A binder for the putative RNase MJ0125 of Methanocaldococcus jannaschii has to fit a largely helical surface where nonpolar side chains lie among charged ones. Covering such a site displaces water from both, and each has its own requirements for what replaces it.

Target: MPKRDIKAFLYDILSYMDDIINFTKDMDYEEFINNKAIKYAVIRCLEVIGEAVKKIPKDIREKYPHIPFKELAGMRDKLIHQYFGVDYLTVWETAKYEIPEIKKEFEKIIKDLEEK

Starting nanobody: EVQLVESGGGLVQPGRSLTLSCAASGSISSKDFLGWYRQAPGKQRELVAAILGGATYYADSVKGRFTISRDNAKNSIYLQMNSLRPEDTALYYCARRKMASFLNQYWGQGTQVTVSS

The predicted pose of the binder on its target:
């Protein structure tokens, strides 16, 4: 995949991460668990991010071993397999706390690609 | 396989301090979500504090009173609890997961903290 196509994928991933951050802004866990629309929107964003991460080339992923690419790529499968037993506490913690930290790392990838 | 063992709980008076410890039997990655949770009788388990990479997070009810930390050499995480209140009474658990995995690993028995006069 050419570098310009990779940047487009990365920006799409960042856009879904921004959606998650905005959906959970000024919200606590009790509000989240009682809002089906937000829960489903967050879960959908996580699934799409996971599928998009699978398309990042292996040589790019290997340059950033501190980013949890394997776990990210597997998010859709895990969310689907937990359909009747979805652990909303860990979904919330991922959306609220993990995604903002992971976004920072993806921004570094884009910056590195723009400097070359 | 990583095991987690909590310790340091006890009976204390309001306003006093306790330090909880969580020892891991194996290596804890810098990519792990490390959390302290608590559960009072008849209530759901809630996140109290977490370490994720270089950042820390706290429940609003404990901000300014509790501090989470880690010691990589000892494969341990700690919860310093200051200015304890009766509403902090709960069974405290530590948990670990890889980021984006959705799977907490190795919940122990917990350590009881009781705050009463």
């Amino acid at each position: 995949m050419p570098k310009r196509d990779i940047k487009a994928f990365l920006y799409d991933i960042l856009s879904y991460m921004d959606d998650i951050i905005n959906f959970t802004k000024d919200m606590d866990y009790e509000e989240f668990i009682n809002n089906k629309a937000i829960k489903y929107a967050v879960i959908r964003c996580l699934e799409v991010i996971g599928e998009a991460v699978k398309k990042i080339p292996k040589d790019i992923r290997e340059k950033y071993p501190h980013i949890p690419f394997k776990e990210l790529a597997g998010m859709r499968d895990k969310l689907i397999h937990q359909y009747f037993g979805v652990d909303y506490l860990t979904v919330w913690e991922t959306a609220k706390y993990e995604i903002p930290e992971i976004k920072k790392e993806f921004e570094k990838i884009i910056k590195d690609l723009e400097e070359k | 396989e990583v095991q987690l063992v909590e310790s340091g709980g006890g009976l204390v008076q309001p306003g006093r301090s306790l330090t909880l410890s969580c020892a891991a039997s194996g290596s804890i990655s810098s990519k792990d979500f490390l959390g302290w949770y608590r559960q009072a009788p008849g209530k759901q388990r809630e996140l109290v504090a977490a370490i994720l990479g270089g950042a820390t997070y706290y429940a609003d009810s404990v901000k300014g009173r509790f501090t989470i930390s880690r010691d990589n050499a000892k494969n341990s995480i700690y919860l310093q609890m200051n200015s304890l209140r009766p509403e902090d009474t709960a069974l405290y658990y530590c948990a670990r997961r890889k980021m984006a995995s959705f799977l907490n690993q190795y919940w122990g028995q917990g350590t009881q903290v009781t705050v009463s006069s």

Residues are numbered sequentially along each chain, without an antibody scheme. Each candidate is made from the best design so far, the parent, and compared with it. All structures and binding outcomes are computational estimates, and none has been measured.

## Candidate 1: Bulk in CDR3

R97Y, A100Y and S101R together have a strongly negative predicted effect. In the parent, binder R97 forms salt bridges with target E93 and E98, while A100 rests against target E71, L72 and M75. Lost charge pairing or crowding could be responsible, but the candidate cannot be placed reliably on the target.

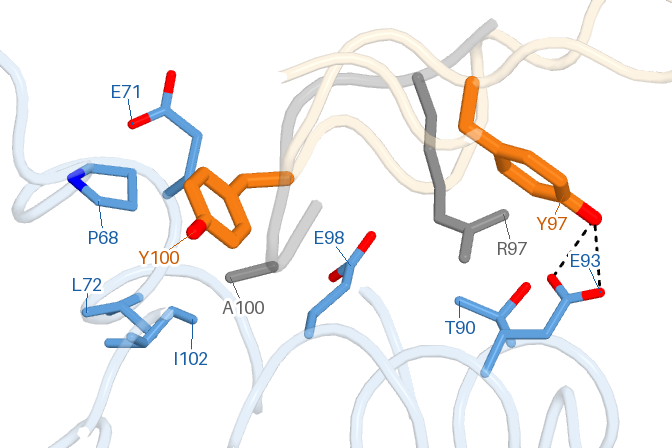
A100Y and R97Y near target L72, E93 and E98, with old side chains gray, new ones orange and target residues blue. Dashes in these pictures mark polar contacts in a single prediction; the text goes by what most predictions agree on, which may be fewer bonds.

## Candidate 2: Phenylalanine at 100

With A100F alone, the nanobody is expected to be a stronger binder. The ring keeps alanine's contacts, including a backbone hydrogen bond to target E98, and also reaches target P68, T94, I99 and I102. It appears to fill a largely nonpolar pocket that a methyl group leaves mostly empty. This candidate becomes the parent.

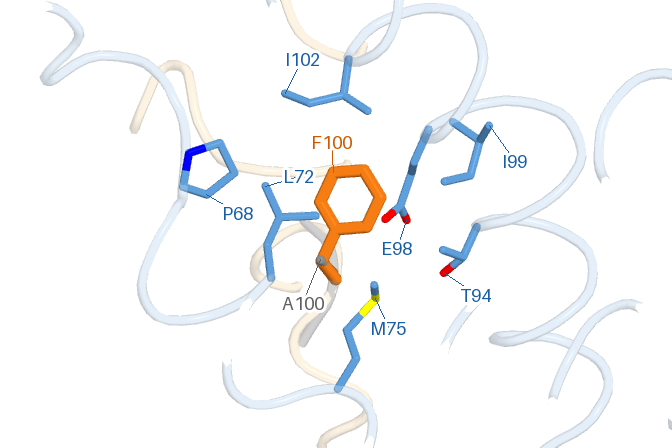
A100F among target P68, L72, M75, I99 and I102.

## Candidate 3: A ring in CDR2

L52F leaves predicted binding about the same. Leucine and phenylalanine both lie against target Y97, E98 and E101, so the larger side chain finds no new partner. The parent stays.

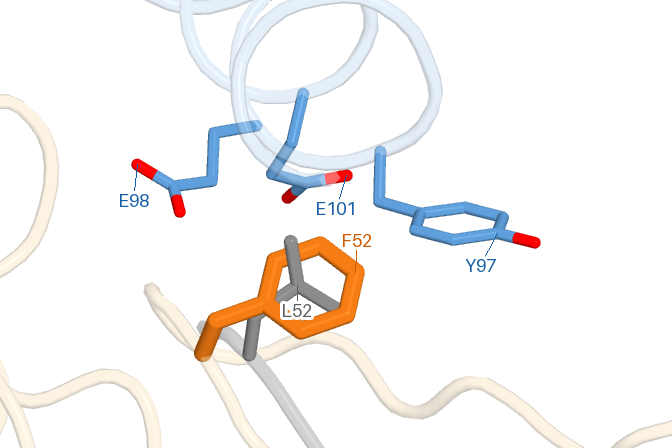
L52F beside target Y97, E98 and E101.

## Candidate 4: Two added charges

The predicted effect of Y57K, M99L and Q105R is slightly positive. Binder K57 keeps tyrosine's contact with target Y97 and adds a salt bridge to E101. Where glutamine only grazed target D87, binder R105 meets target L89, hydrogen-bonds to T90 and pairs with E93. Position 99 touches target E98 as before. Complementing the acidic surface plausibly explains the gain, though no swap is isolated. All three are carried forward.

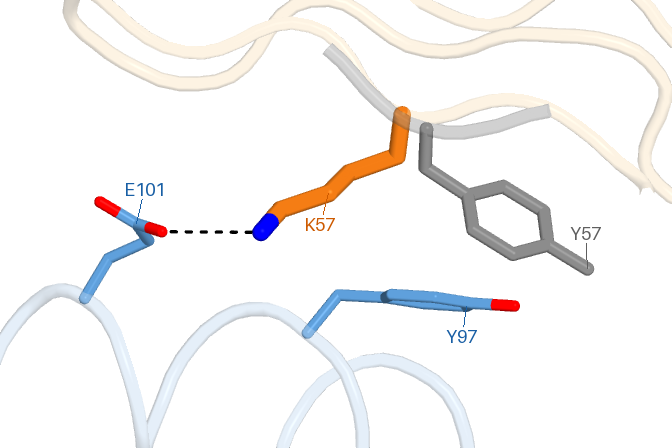
Y57K with target Y97 and E101.

## Candidate 5: CDR1 and position 103

S30D, K31F and L103V make little predicted difference, and none is kept. Binder position 30 has no stable target contact either way. F31 loses lysine's hydrogen bond to the backbone of target P65 but still touches H66 and P68. Valine at 103, like leucine, leans on target K78.

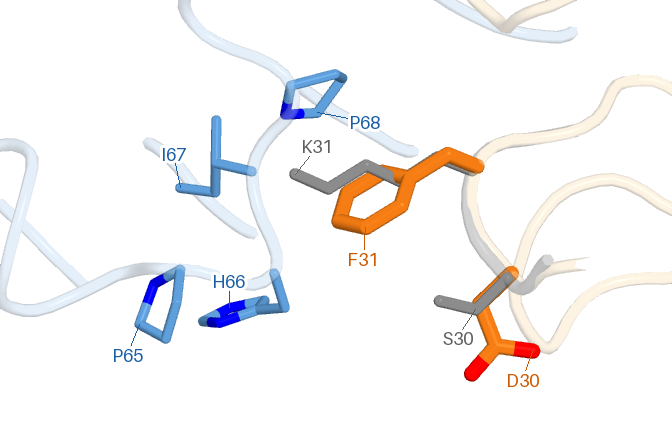
K31F and S30D, shown with target P65, H66, I67 and P68.

## Candidate 6: Like for like

Combining L52F, K98R and F102L is predicted to be roughly neutral. Binder L102 gives up target T90 and V91 but keeps M75, L79 and T94, suggesting that this patch does not require a ring. Binder F52 trades target E98 for E101, and R98, like lysine, hardly reaches target E71. The parent is unchanged.

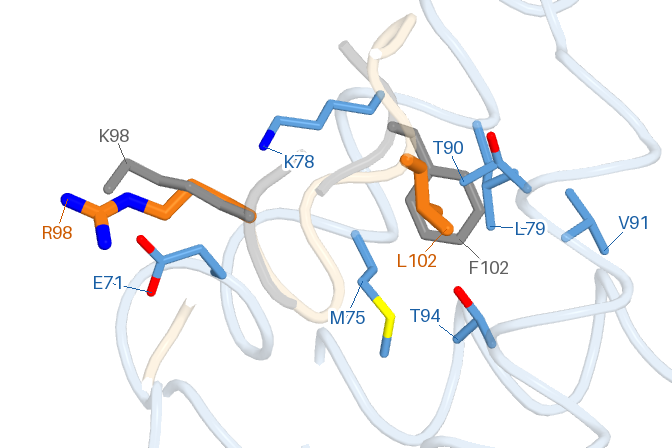
F102L and K98R with target E71, M75, L79 and T94.

## Candidate 7: Three neighbors in CDR3

S101D, F102L and L103V yield what is expected to be a slightly stronger binder. Aspartate replaces a scarcely engaged serine and forms a salt bridge with target K78. Binder L102 holds the nonpolar patch and gains a hydrogen bond between its backbone and that of target D87. Binder V103 adds target G85 and V86, and R105 now also pairs with D87. The loop seems to settle more closely as a unit, and this becomes the parent.

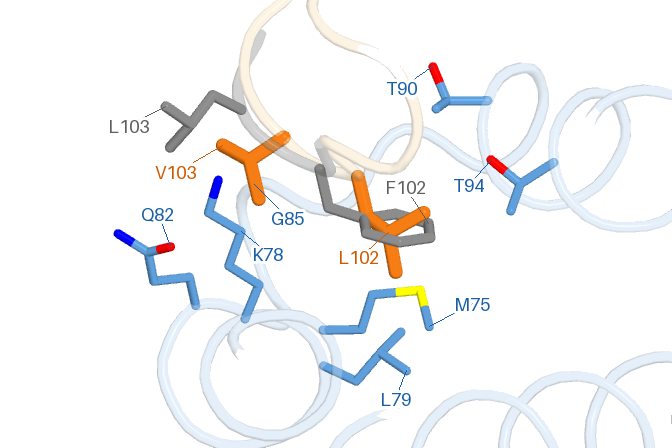
F102L and L103V near target M75, K78, L79 and G85.

## Candidate 8: Nonpolar swaps in three loops

For K31F, L52F and R105M, the predicted effect is negative. Methionine cannot reproduce arginine's salt bridges to target D87 and E93, and it only brushes the surface. Binder F31 exchanges its hydrogen bond for contact with target I67 and P68, while F52 adds target E101. The missing charge is a likely cause, and the parent stands.

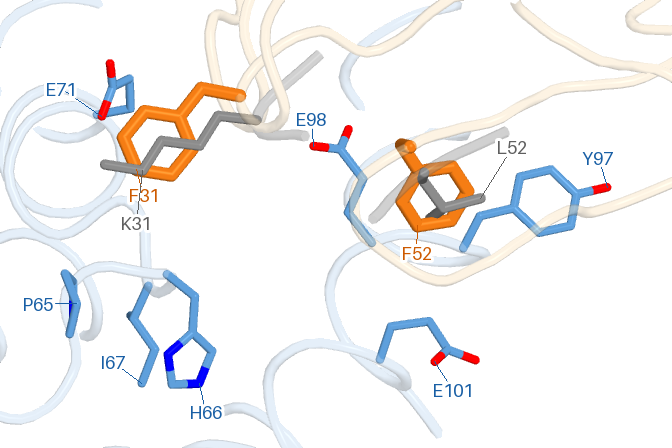
K31F and L52F with target H66, I67, Y97 and E101.

## Candidate 9: Two rings and a lysine

K31F and L52F, now with R105K, are expected to match the parent, which is retained. Lysine preserves both salt bridges to target D87 and E93, though not arginine's contacts with L89 and T90. Only binder position 105 differs from the previous candidate, which supports the inference that positive charge matters there.

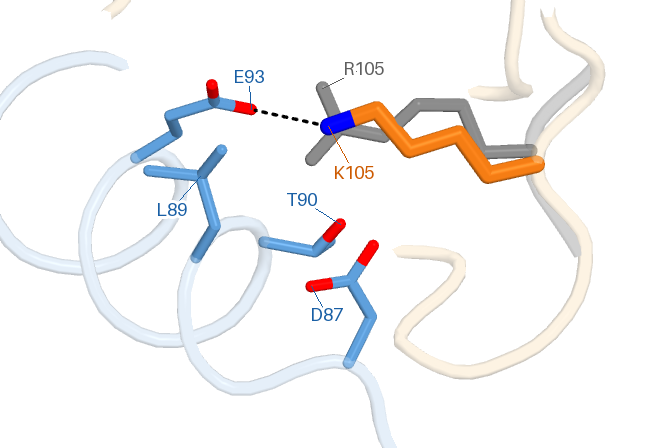
R105K facing target D87, L89, T90 and E93.

## Candidate 10: Aromatics along CDR3

A much weaker binder is expected from F100Y, V103W and R105W. Binder Y100 stays in the pocket and adds a hydrogen bond to the backbone of target E98, and W103 gains one to that of target Q82. Binder W105 hydrogen-bonds to target D87 and T90 but forms no salt bridges. The new bonds may not repay the lost charge, extra bulk and burial of a hydroxyl. The swaps are dropped.

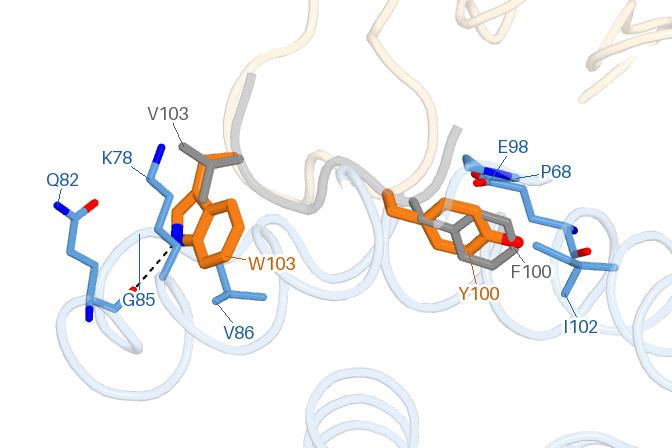
F100Y and V103W with target K78, Q82, E98 and I102.

## Candidate 11: Aspartate at 102

L102D alone has a strongly negative predicted effect. Leucine's contacts with target M75, L79 and T94 disappear, as does the backbone bond to D87. The carboxylate instead sits near the negative charge of target D87. Lost nonpolar packing and repulsion probably act together, and leucine stays.

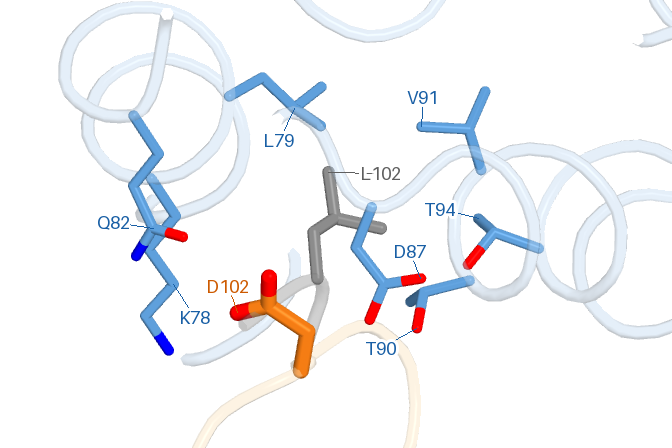
L102D near target L79, D87, T90 and T94.

## Candidate 12: Moving a charge within CDR3

With F100K, L102I and R105W, the candidate is expected to be a far weaker binder and is set aside. No dependable bound structure emerges, so only the parent's contacts offer clues. Lysine would bring a charge into the pocket lined by target L72, M75 and I99, and tryptophan would remove one from beside target D87 and E93.

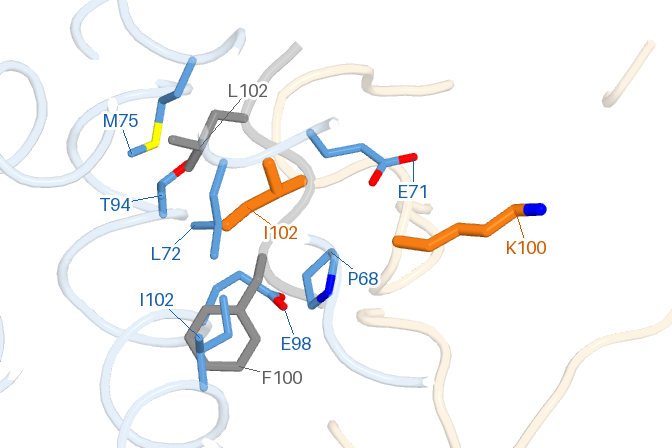
L102I and F100K with target L72, M75 and E98, the old binder overlaid on the new pose.

## Candidate 13: Redistributing arginine

The predicted effect of K57R, R97N and R105I is strongly negative. Binder N97 and I105 scarcely reach the target, forfeiting salt bridges to its D87, E93 and E98. Binder R57 hydrogen-bonds to target Y97 but no longer pairs with E101. Leaving so much of the acidic surface unmatched is the likely cost, and nothing is kept.

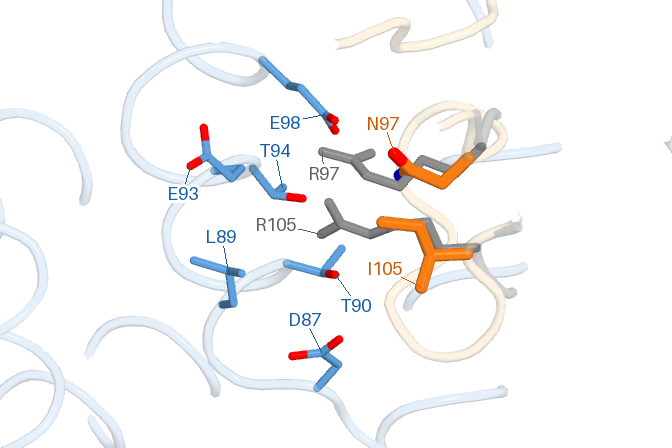
R97N and R105I with target D87, E93 and E98.

## Candidate 14: One swap per loop

F33Y, K57L and R105W are expected to make a much weaker binder. Binder Y33 hydrogen-bonds to target E93 in place of packing against E93 and E98. Leucine loses the salt bridge to target E101, and tryptophan those to D87 and E93. Binder framework residues Y37 and L47 also lose packing, suggesting a wider disturbance. The parent remains.

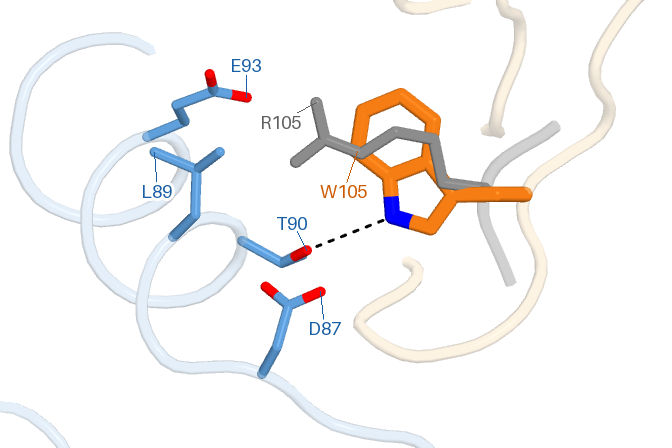
R105W beside target D87, L89, T90 and E93.

## Candidate 15: CDR2 and a longer acid

A55K, K57W and D101E bring no appreciable predicted change and are not adopted. Glutamate keeps the salt bridge to target K78. Binder W57 lies against target Y97 and E101 without lysine's charge pairing, and K55 approaches the like-charged target K104. The bridge from position 57 may therefore be dispensable, or offset by ring packing.

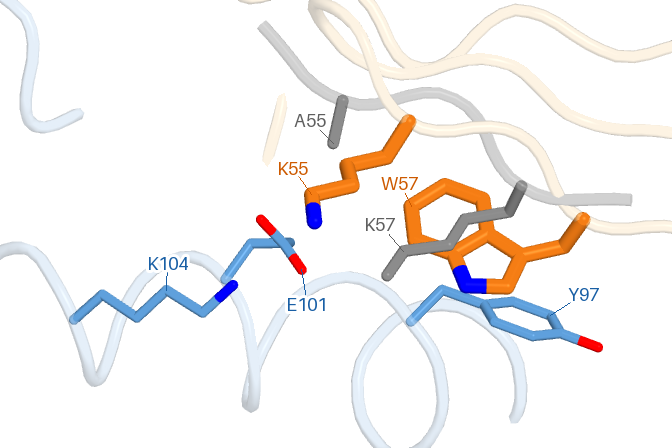
K57W and A55K near target Y97, E101 and K104.

## Candidate 16: An amide, a ring and a lysine

Predicted binding holds about level with K31N, L52F and R105K, so the parent stays. Binder N31 hydrogen-bonds to target E71 instead of P65, and F52 adds target E101. Binder K105 loses the bridge to target D87 but retains T90 and the bridge to E93, again suggesting that lysine can serve here.

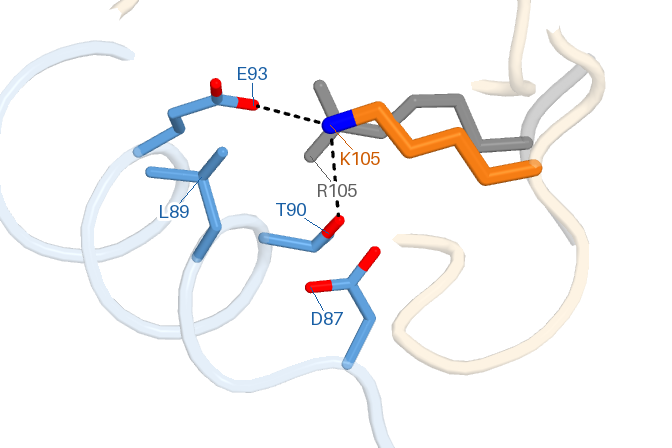
R105K with target D87, L89, T90 and E93.

## What the site asks of a binder

The best design is candidate 7, carrying Y57K, M99L, A100F, S101D, F102L, L103V and Q105R. It is expected to be a far stronger binder than the starting nanobody, and its interface is modelled with confidence.

Final nanobody: EVQLVESGGGLVQPGRSLTLSCAASGSISSKDFLGWYRQAPGKQRELVAAILGGATKYADSVKGRFTISRDNAKNSIYLQMNSLRPEDTALYYCARRKLFDLVNRYWGQGTQVTVSS

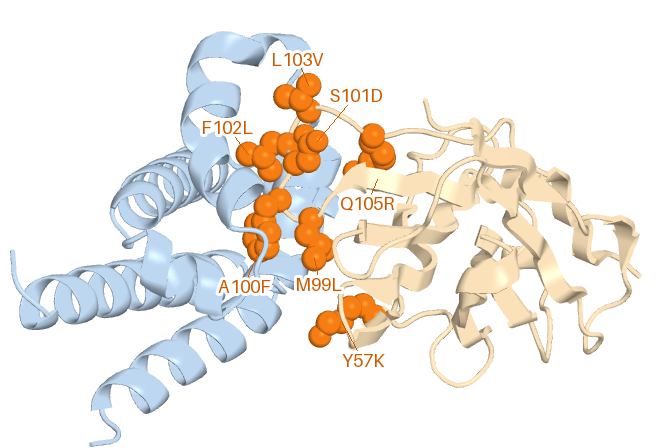
The final complex, with the target pale blue, the binder pale orange and side chains that differ from the start as orange spheres.

The predictions favor a nonpolar center in CDR3 bordered by complementary charges. Phenylalanine at binder position 100 occupies the pocket around target L72, M75, I99 and I102, and is the only gain traced to a single swap. Leucine or phenylalanine at 102 covers target M75, L79 and T94. Binder R97 and arginine or lysine at 105 answer the acidic group of target D87, E93 and E98. An acid at 101 facing target K78 and lysine at 57 facing target E101 also fit, although their individual contributions are unresolved. Binder positions 31 and 52 appear tolerant.

The predictions disfavor aspartate at 102 and, on evidence from combined swaps, uncharged replacements for the arginines at 97 and 105. Tyrosine and lysine at 100 also warrant caution, though each appears only alongside the loss of one of those arginines.